# Side-chain replacements in a minibinder against an Acetatifactor HIT domain-containing protein

The target is a HIT domain-containing protein from Acetatifactor.

Target sequence: MKALKRAIMKVARSRIGGVLASFCVRRCLCLLPVKVEASSAEFVMMRHPQPIARWHAVIVPRRRFPDVEALLQDERAWAAFAAFAEAHVDFREVSMCCNFGARQEVKQVHFHVLSREALAEKADEETESFEMEGRKACFSSRGNAYMDAADLACAAFVRKAFSEEKSRRPGGFSLIWRLGQWG

Starting binder sequence: PSESEDEDEAALRQALKDAVENLAHHPDADPEVVAMLMSMTFKQLLAYLFFIMMFQSDGDMKSFRKAFGLDN

The predicted pose of the binder on its target:
């Protein structure tokens, strides 16, 4: 039903949709027809029921964080996220993506974990970079900020890379983590 | 639960009640779908909406296509 889906997505893009998403994960997880791949007190990883790759999962916090900017500003929450990802995401096989701003439809932060074939490399015509204490972020012409998965736990670096991309693309962009060199 | 948790639940209960009521008056609404939604418990309805929002929208797919240059 198109009218029903349209109404639901209007709610999803609002603040109440984010409240719904976090409340559902805290209180209604067992009612979801999805496989829970991993969980902790702070985060849940669910297998995507309509995957776009051989492996597709979504990580969502149990607490209310409207976007990745909000999560990054909470040092303990980000550290918990990084530890969760380190424990449960095999970055040798997958990449992780988080959308921000106009690219983010549901206003509760979530991270897509996708096997590499879904994120098949396509050379960007334009690449800028930012370095901080031996860590590097690369900014593509397509609005992607690429970071090494090994740097996920360094919140100061991730915040600075986020700020750099936000200054270039205040309307929205994607953060992408993968092991190894971009390009 | 904390005070913020009780406030969230109250807001969600009201929002869901309003949403189902509005759908029931929509001229294109399927009466069987409306009846199904009205028969759900609060938690069932939350889970149903969460599933549609998080897993059945086009938004994330459009973002991936744009991010990887597949939007042609």
């Amino acid at each position: 039903m198109k009218a029903l889906k349209r109404a639901i997505m209007k709610v999803a893009r609002s603040r109440i949709g984010g409240v719904l998403a976090s409340f559902c994960v805290r209180r209604c997880l067992c009612l979801l027809p999805v496989k829970v791949e991993a969980s902790s007190a702070e985060f849940v990883m669910m297998r995507h029921p309509q995957p776009i790759a051989r492996w597709h999962a979504v990580i969502v916090p149990r607490r209310r964080f409207p976007d990745v900017e909000a999560l990054l500003q909470d040092e303990r929450a980000w550290a918990a996220f990084a530890a969760f990802a380190e424990a449960h995401v095999d970055f040798r096989e997958v990449s992780m993506c988080c959308n921000f701003g106009a690219r983010q439809e549901v206003k509760q932060v979530h991270f897509h974990v996708l096997s590499r074939e879904a994120l098949a490399e396509k050379a960007d015509e334009e690449t800028e970079s930012f370095e901080m204490e031996g860590r590097k972020a690369c900014f593509s012409s397509r609005g992607n900020a690429y970071m090494d998965a090994a740097d996920l736990a360094c919140a100061a670096f991730v915040r600075k890379a986020f700020s750099e991309e936000k200054s270039r693309r205040p309307g929205g962009f994607s953060l992408i983590w993968r092991l190894g060199q971009w390009g | 639960p904390s005070e913020s948790e009780d406030e969230d639940e109250a807001a969600l209960r009201q929002a869901l009640k309003d949403a189902v009521e509005n759908l029931a008056h929509h001229p294109d609404a399927d009466p069987e779908v409306v009846a199904m939604l009205m028969s759900m418990t609060f938690k069932q309805l939350l889970a149903y909406l969460f599933f549609i929002m998080m897993f059945q929208s086009d938004g994330d797919m459009k973002s991936f296509r744009k991010a990887f240059g597949l939007d042609n």

All structures and effects on binding described here are computed predictions, not laboratory measurements.

## Round 1

Should D to H at position 60 of the binder go forward in affinity maturation?

Prediction: Optional; binding seems unaffected. In the binder's fourth helix, D60 hydrogen-bonds to target H110 and H112. Histidine gives up those bonds, rests against target E105 and V106, and makes a backbone hydrogen bond to E105, while binder G59 loses its own. The exchange appears roughly even, and the starting design remains the parent sequence.

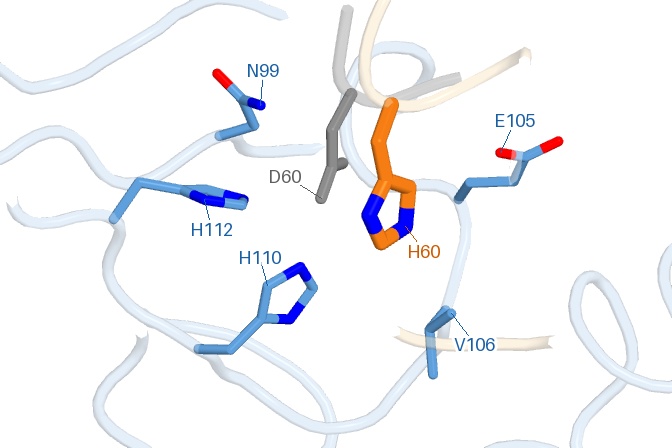
D to H at position 60, with the old side chain in gray, the new one in orange, and target N99, E105, V106, H110 and H112 in blue. In every panel, a dashed line is a polar contact in that particular model; only those that persist from model to model count as bonds in the text.

## Round 2

If the binder carries E to W at position 9 and F to Y at position 68, does binding get stronger?

Prediction: No, it is expected to weaken. In the first helix, W9 lies against target F23 as glutamate does, but binder L12 and F42 lose touch with that ring. In the fourth helix, F68 meets target L119 and I176, whereas Y68 finds no lasting partner.

Tryptophan may crowd its neighbours, or tyrosine's hydroxyl may suit a nonpolar patch poorly, but the effects cannot be separated. Neither replacement is kept.

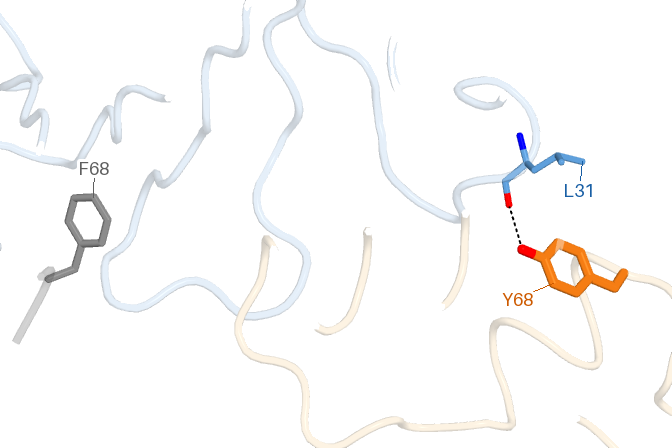
F to Y at position 68, with the old binder overlaid on the new pose and target L31 drawn.

## Round 3

Does combining A to G at position 11 with F to R at position 55 raise, lower or preserve binding?

Prediction: It lowers modelled binding sharply. Binder A11, in the first helix, only grazes target I16, and glycine makes no stable contact. In the third helix, F55 nestles among target V34, M46, H48, P49 and V58, of which arginine retains only P49. Neighbouring binder M54 also shifts away from target V106 and H110.

A charge in this largely nonpolar pocket is the likelier cause, although glycine can also destabilize a helix. The parent sequence stays as it is.

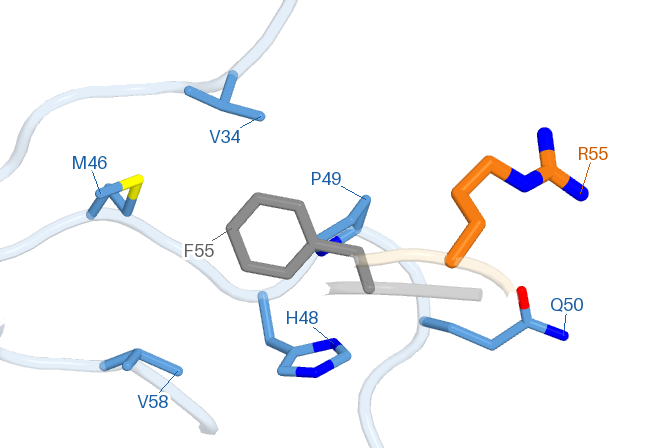
F to R at position 55, with target V34, M46, H48, P49, Q50 and V58.

## Round 4

Is F to R at position 50 a gain, a loss or neutral for binding?

Prediction: A large loss. Binder F50, in the third helix, fills a hydrophobic patch formed by target A21, C24, V25, L32 and M46. With arginine there, the binder cannot be placed reliably on the target, so its new contacts are unknown. The patch presumably offers nothing to compensate for burying a charge. F50 stays.

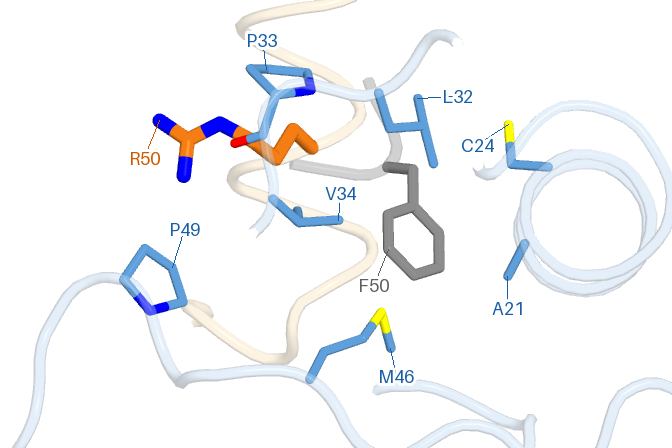
F to R at position 50, with target A21, C24, L32, P33, V34, M46 and P49.

## Round 5

Does F to N at position 55 help or hurt?

Prediction: It hurts computed binding greatly. No trustworthy arrangement of the complex emerges. Asparagine is small and polar, and probably cannot replace the ring among target V34, M46, H48, P49 and V58. Together with round 3, this suggests that the pocket needs nonpolar bulk, and that avoiding a charge is not enough. The parent sequence keeps F55.

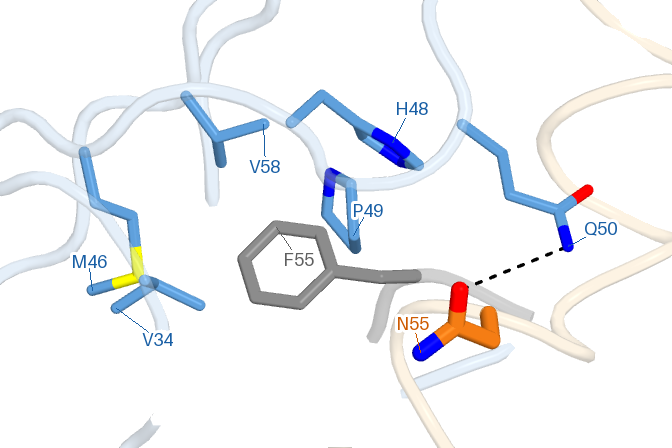
F to N at position 55, with target V34, M46, H48, P49, Q50 and V58.

## Round 6

Should F to L at position 64 go forward in affinity maturation?

Prediction: Yes; it seems to boost binding. In the fourth helix, binder F64 touches target C97 and H112. Leucine keeps both and adds target I52 and L114, perhaps because a branched side chain fits this recess better than a flat ring.

Elsewhere, binder D58 gains a salt bridge with target K5, while binder D60 loses its hydrogen bond to target H112. L64 enters the parent sequence.

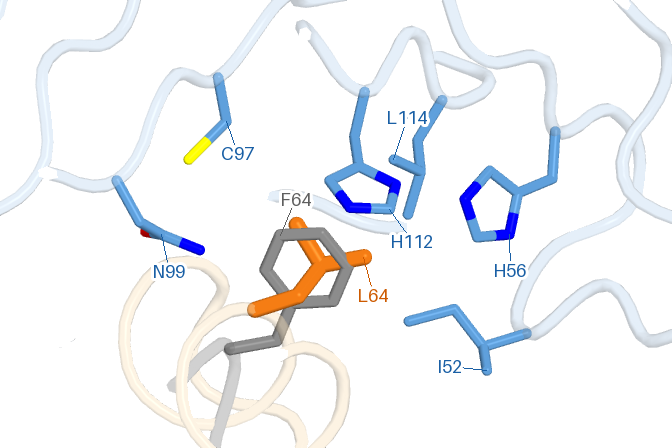
F to L at position 64, with target I52, H56, C97, N99, H112 and L114.

## Round 7

If the binder carries L to I at position 37, does binding get stronger?

Prediction: No, it is expected to stay about the same. Either side chain reaches from the second helix to target L4, so this hydrophobic contact seems indifferent to where the chain branches. L37 is retained.

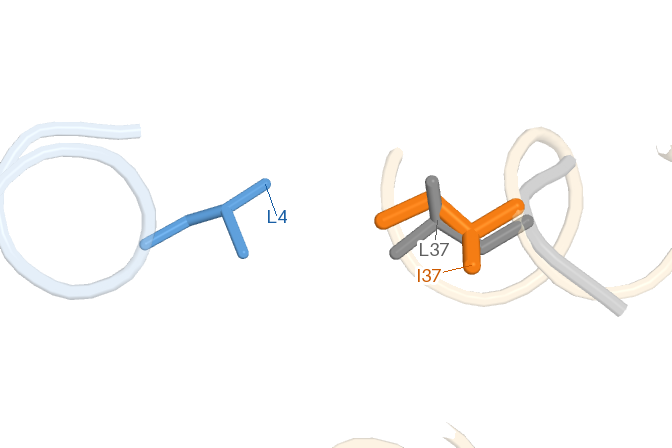
L to I at position 37, with target L4.

## Round 8

Does combining L to W at position 12 with D to H at position 60 raise, lower or preserve binding?

Prediction: It lowers modelled binding by a wide margin. Binder L12, in the first helix, sits against target I16, V19, L20 and F23. Tryptophan keeps all but I16, and binder D8 separates from target V19. At position 60, histidine keeps hydrogen bonds to target E105 and H110 and trades the bond to the V106 backbone for one to H112.

Because H60 is tolerated in round 1, suspicion falls on tryptophan's bulk. That earlier parent sequence has F64, however, so the inference is uncertain. Both replacements are dropped.

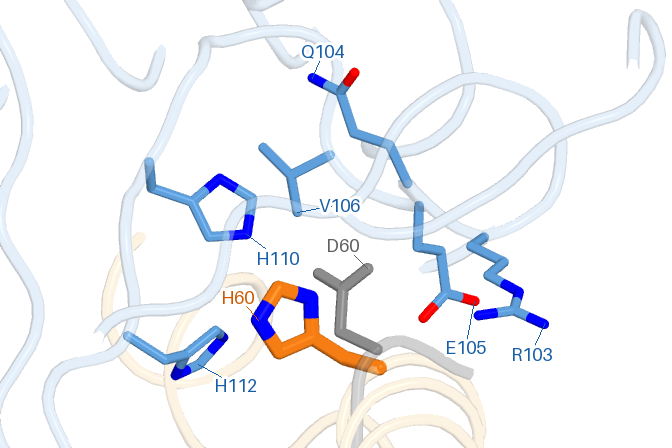
D to H at position 60, with target R103, Q104, E105, V106, H110 and H112.

## Round 9

Is D to E at position 60 a gain, a loss or neutral for binding?

Prediction: Neutral. The longer acid still hydrogen-bonds to target H110 and the E105 backbone, and it reaches N99 and H112 while releasing V106. Nearby, binder G59 and S63 lose their hydrogen bonds to target E105 and R103, respectively. The gains and losses plausibly cancel, and D60 stays.

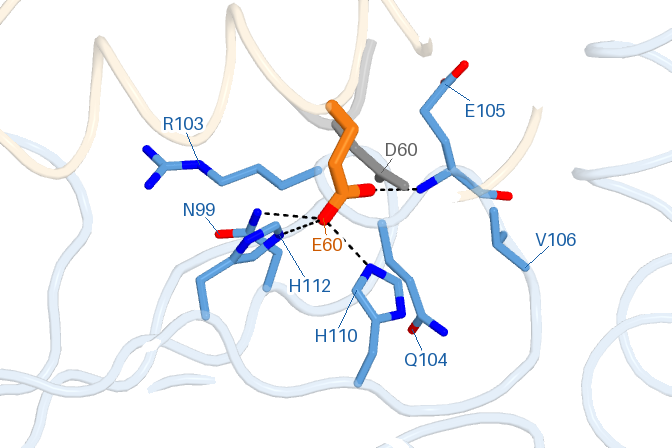
D to E at position 60, with target N99, R103, Q104, E105, V106, H110 and H112.

## Round 10

Do A to L at position 19 and F to M at position 51 together help or hurt?

Prediction: They help computed binding. Binder A19, in the first helix, has no consistent partner, whereas leucine reaches target A7 and I8. In the third helix, M51 keeps the contacts that F51 makes with target P33 and V34 and exchanges P49 for L32.

Leucine may cover unused hydrophobic surface, and flexible methionine may follow the target loop more closely, but neither can be credited alone. Both join the parent sequence.

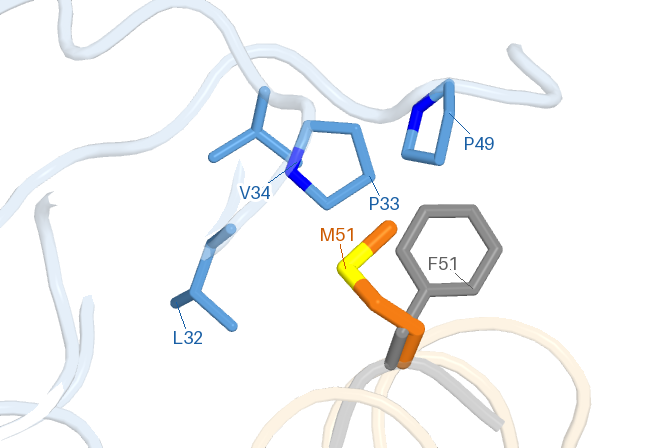
F to M at position 51, with target L32, P33, V34 and P49.

## Round 11

Should Y to L at position 48 go forward in affinity maturation?

Prediction: Optional; binding seems unchanged. Binder Y48, in the third helix, leans on target L4, which the shorter leucine only brushes. Binder L12 also loses target I16, and binder M54 loses target V106. These contacts appear to matter little here. The parent sequence keeps Y48.

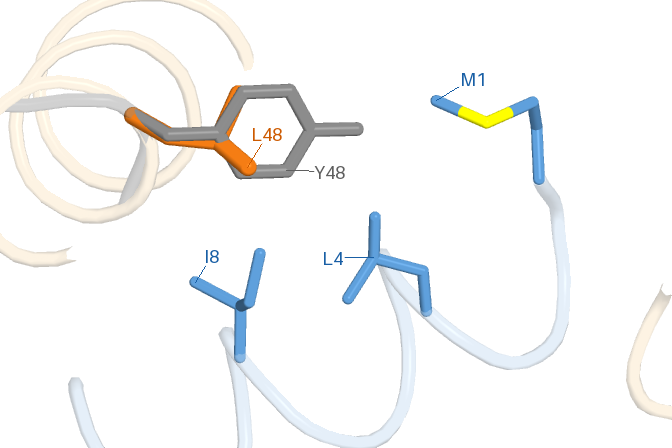
Y to L at position 48, with target M1, L4 and I8.

## Round 12

If the binder carries L to F at position 12 and A to F at position 15, does binding get stronger?

Prediction: No, it is expected to weaken. Binder F12 holds target V19, L20 and F23 but loses I16. One turn along the first helix, F15 spreads over target V11, I16 and L20, where alanine only skims I16. Meanwhile, binder D8 and E9 lose target F23, and binder L19 loses target A7.

The rings may prop this helix away from the target. That would agree with round 8, although position 12 is not changed alone in either case. Neither replacement is carried forward.

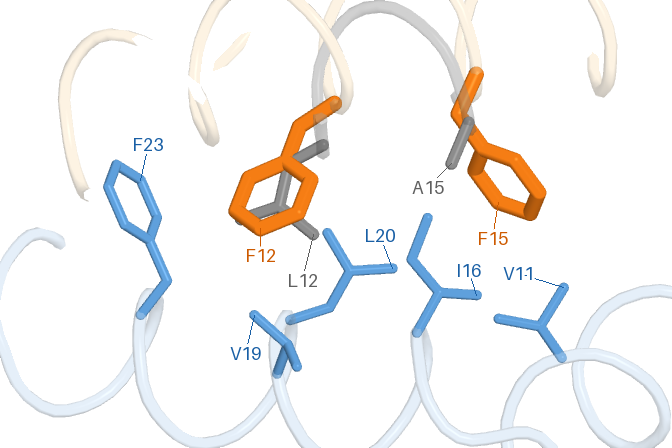
L to F at position 12 and A to F at position 15, with target V11, I16, V19, L20 and F23.

## Round 13

Does Q to L at position 44 raise, lower or preserve binding?

Prediction: It preserves modelled binding. At this third-helix position, glutamine and leucine alike make only glancing contact with target L31, so the added hydrophobicity probably has little to act on. Binder A47 gains target L31, while binder L12 loses target I16. Q44 remains.

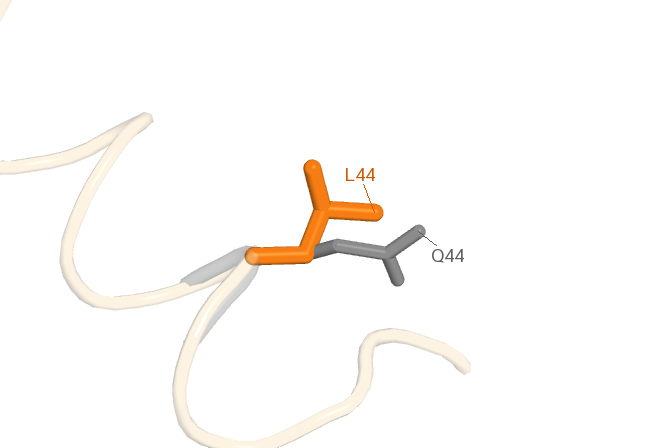
Q to L at position 44, with no target residue near enough to be drawn.

## Round 14

Is L to A at position 46 a gain, a loss or neutral for binding?

Prediction: A gain. Binder L46, in the third helix, contacts target L20, F23 and C28, and alanine keeps only F23. Around it, binder K43 gains target F23 and binder A15 settles onto target I16. Binder D8 switches its salt bridge from target R26 to R15, and binder E5 loses its bridge to target R27.

A smaller side chain may let the helices seat more comfortably, though the contacts alone do not explain the result. A46 enters the parent sequence.

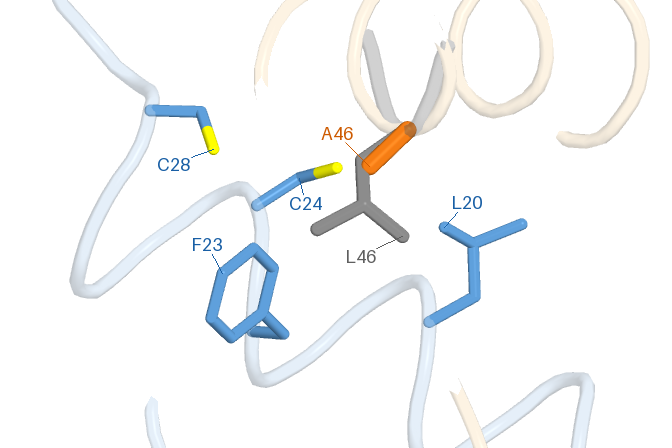
L to A at position 46, with target L20, F23, C24 and C28.

## Round 15

Does E to D at position 3 help or hurt?

Prediction: Neither. This position lies at the start of the binder's first helix, where neither acid engages the target steadily. Shortening the side chain while keeping its charge presumably leaves the interface undisturbed. E3 stays.

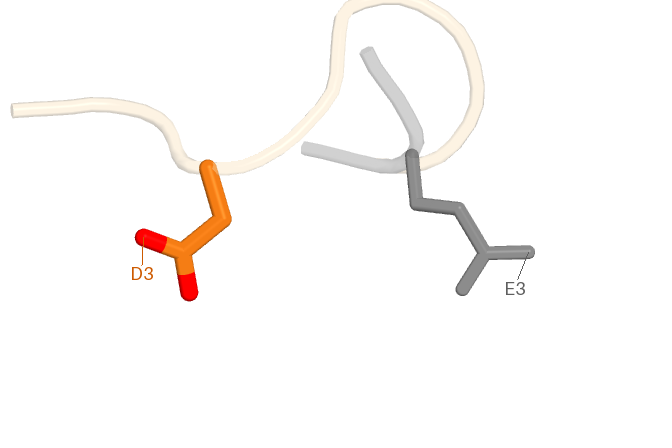
E to D at position 3, with the old binder overlaid on the new pose and no target residue near enough to be drawn.

## The best design overall

The design from round 14 ranks highest, with predicted binding far better than that of the start. It carries A to L at position 19, L to A at position 46, F to M at position 51 and F to L at position 64.

Final binder sequence: PSESEDEDEAALRQALKDLVENLAHHPDADPEVVAMLMSMTFKQLAAYLFMIMMFQSDGDMKSLRKAFGLDN

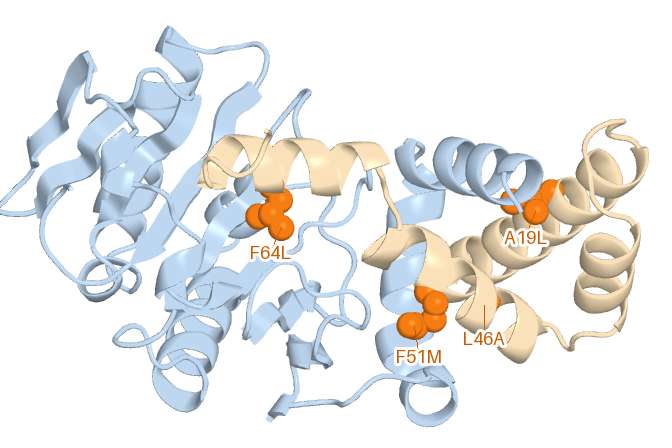
The whole final complex, with the target in pale blue, the binder in pale orange and the side chains that differ from the start as orange spheres.

## What does this target want from a binder?

The predictions favor a hydrophobic core on the binder's third helix, with F50 on the target patch around C24 and L32, and F55 in the pocket around V34, H48 and V58. They prefer leucine to phenylalanine at binder position 64, facing target I52 and L114, and alanine to leucine at position 46, facing target F23. Binder L19 and M51 are favored as a pair. Position 60 accepts aspartate, glutamate or histidine, each able to hydrogen-bond in the region of target E105 and H110, while the replacements at positions 3, 37, 44 and 48 make little predicted difference.

The predictions argue most clearly against arginine at binder position 50 and polar or charged side chains at position 55. Less certainly, since the evidence comes from paired replacements, they disfavor large aromatic residues at positions 9, 12 and 15 and tyrosine at position 68. On this surface, a side chain that fits appears to count for more than a larger one.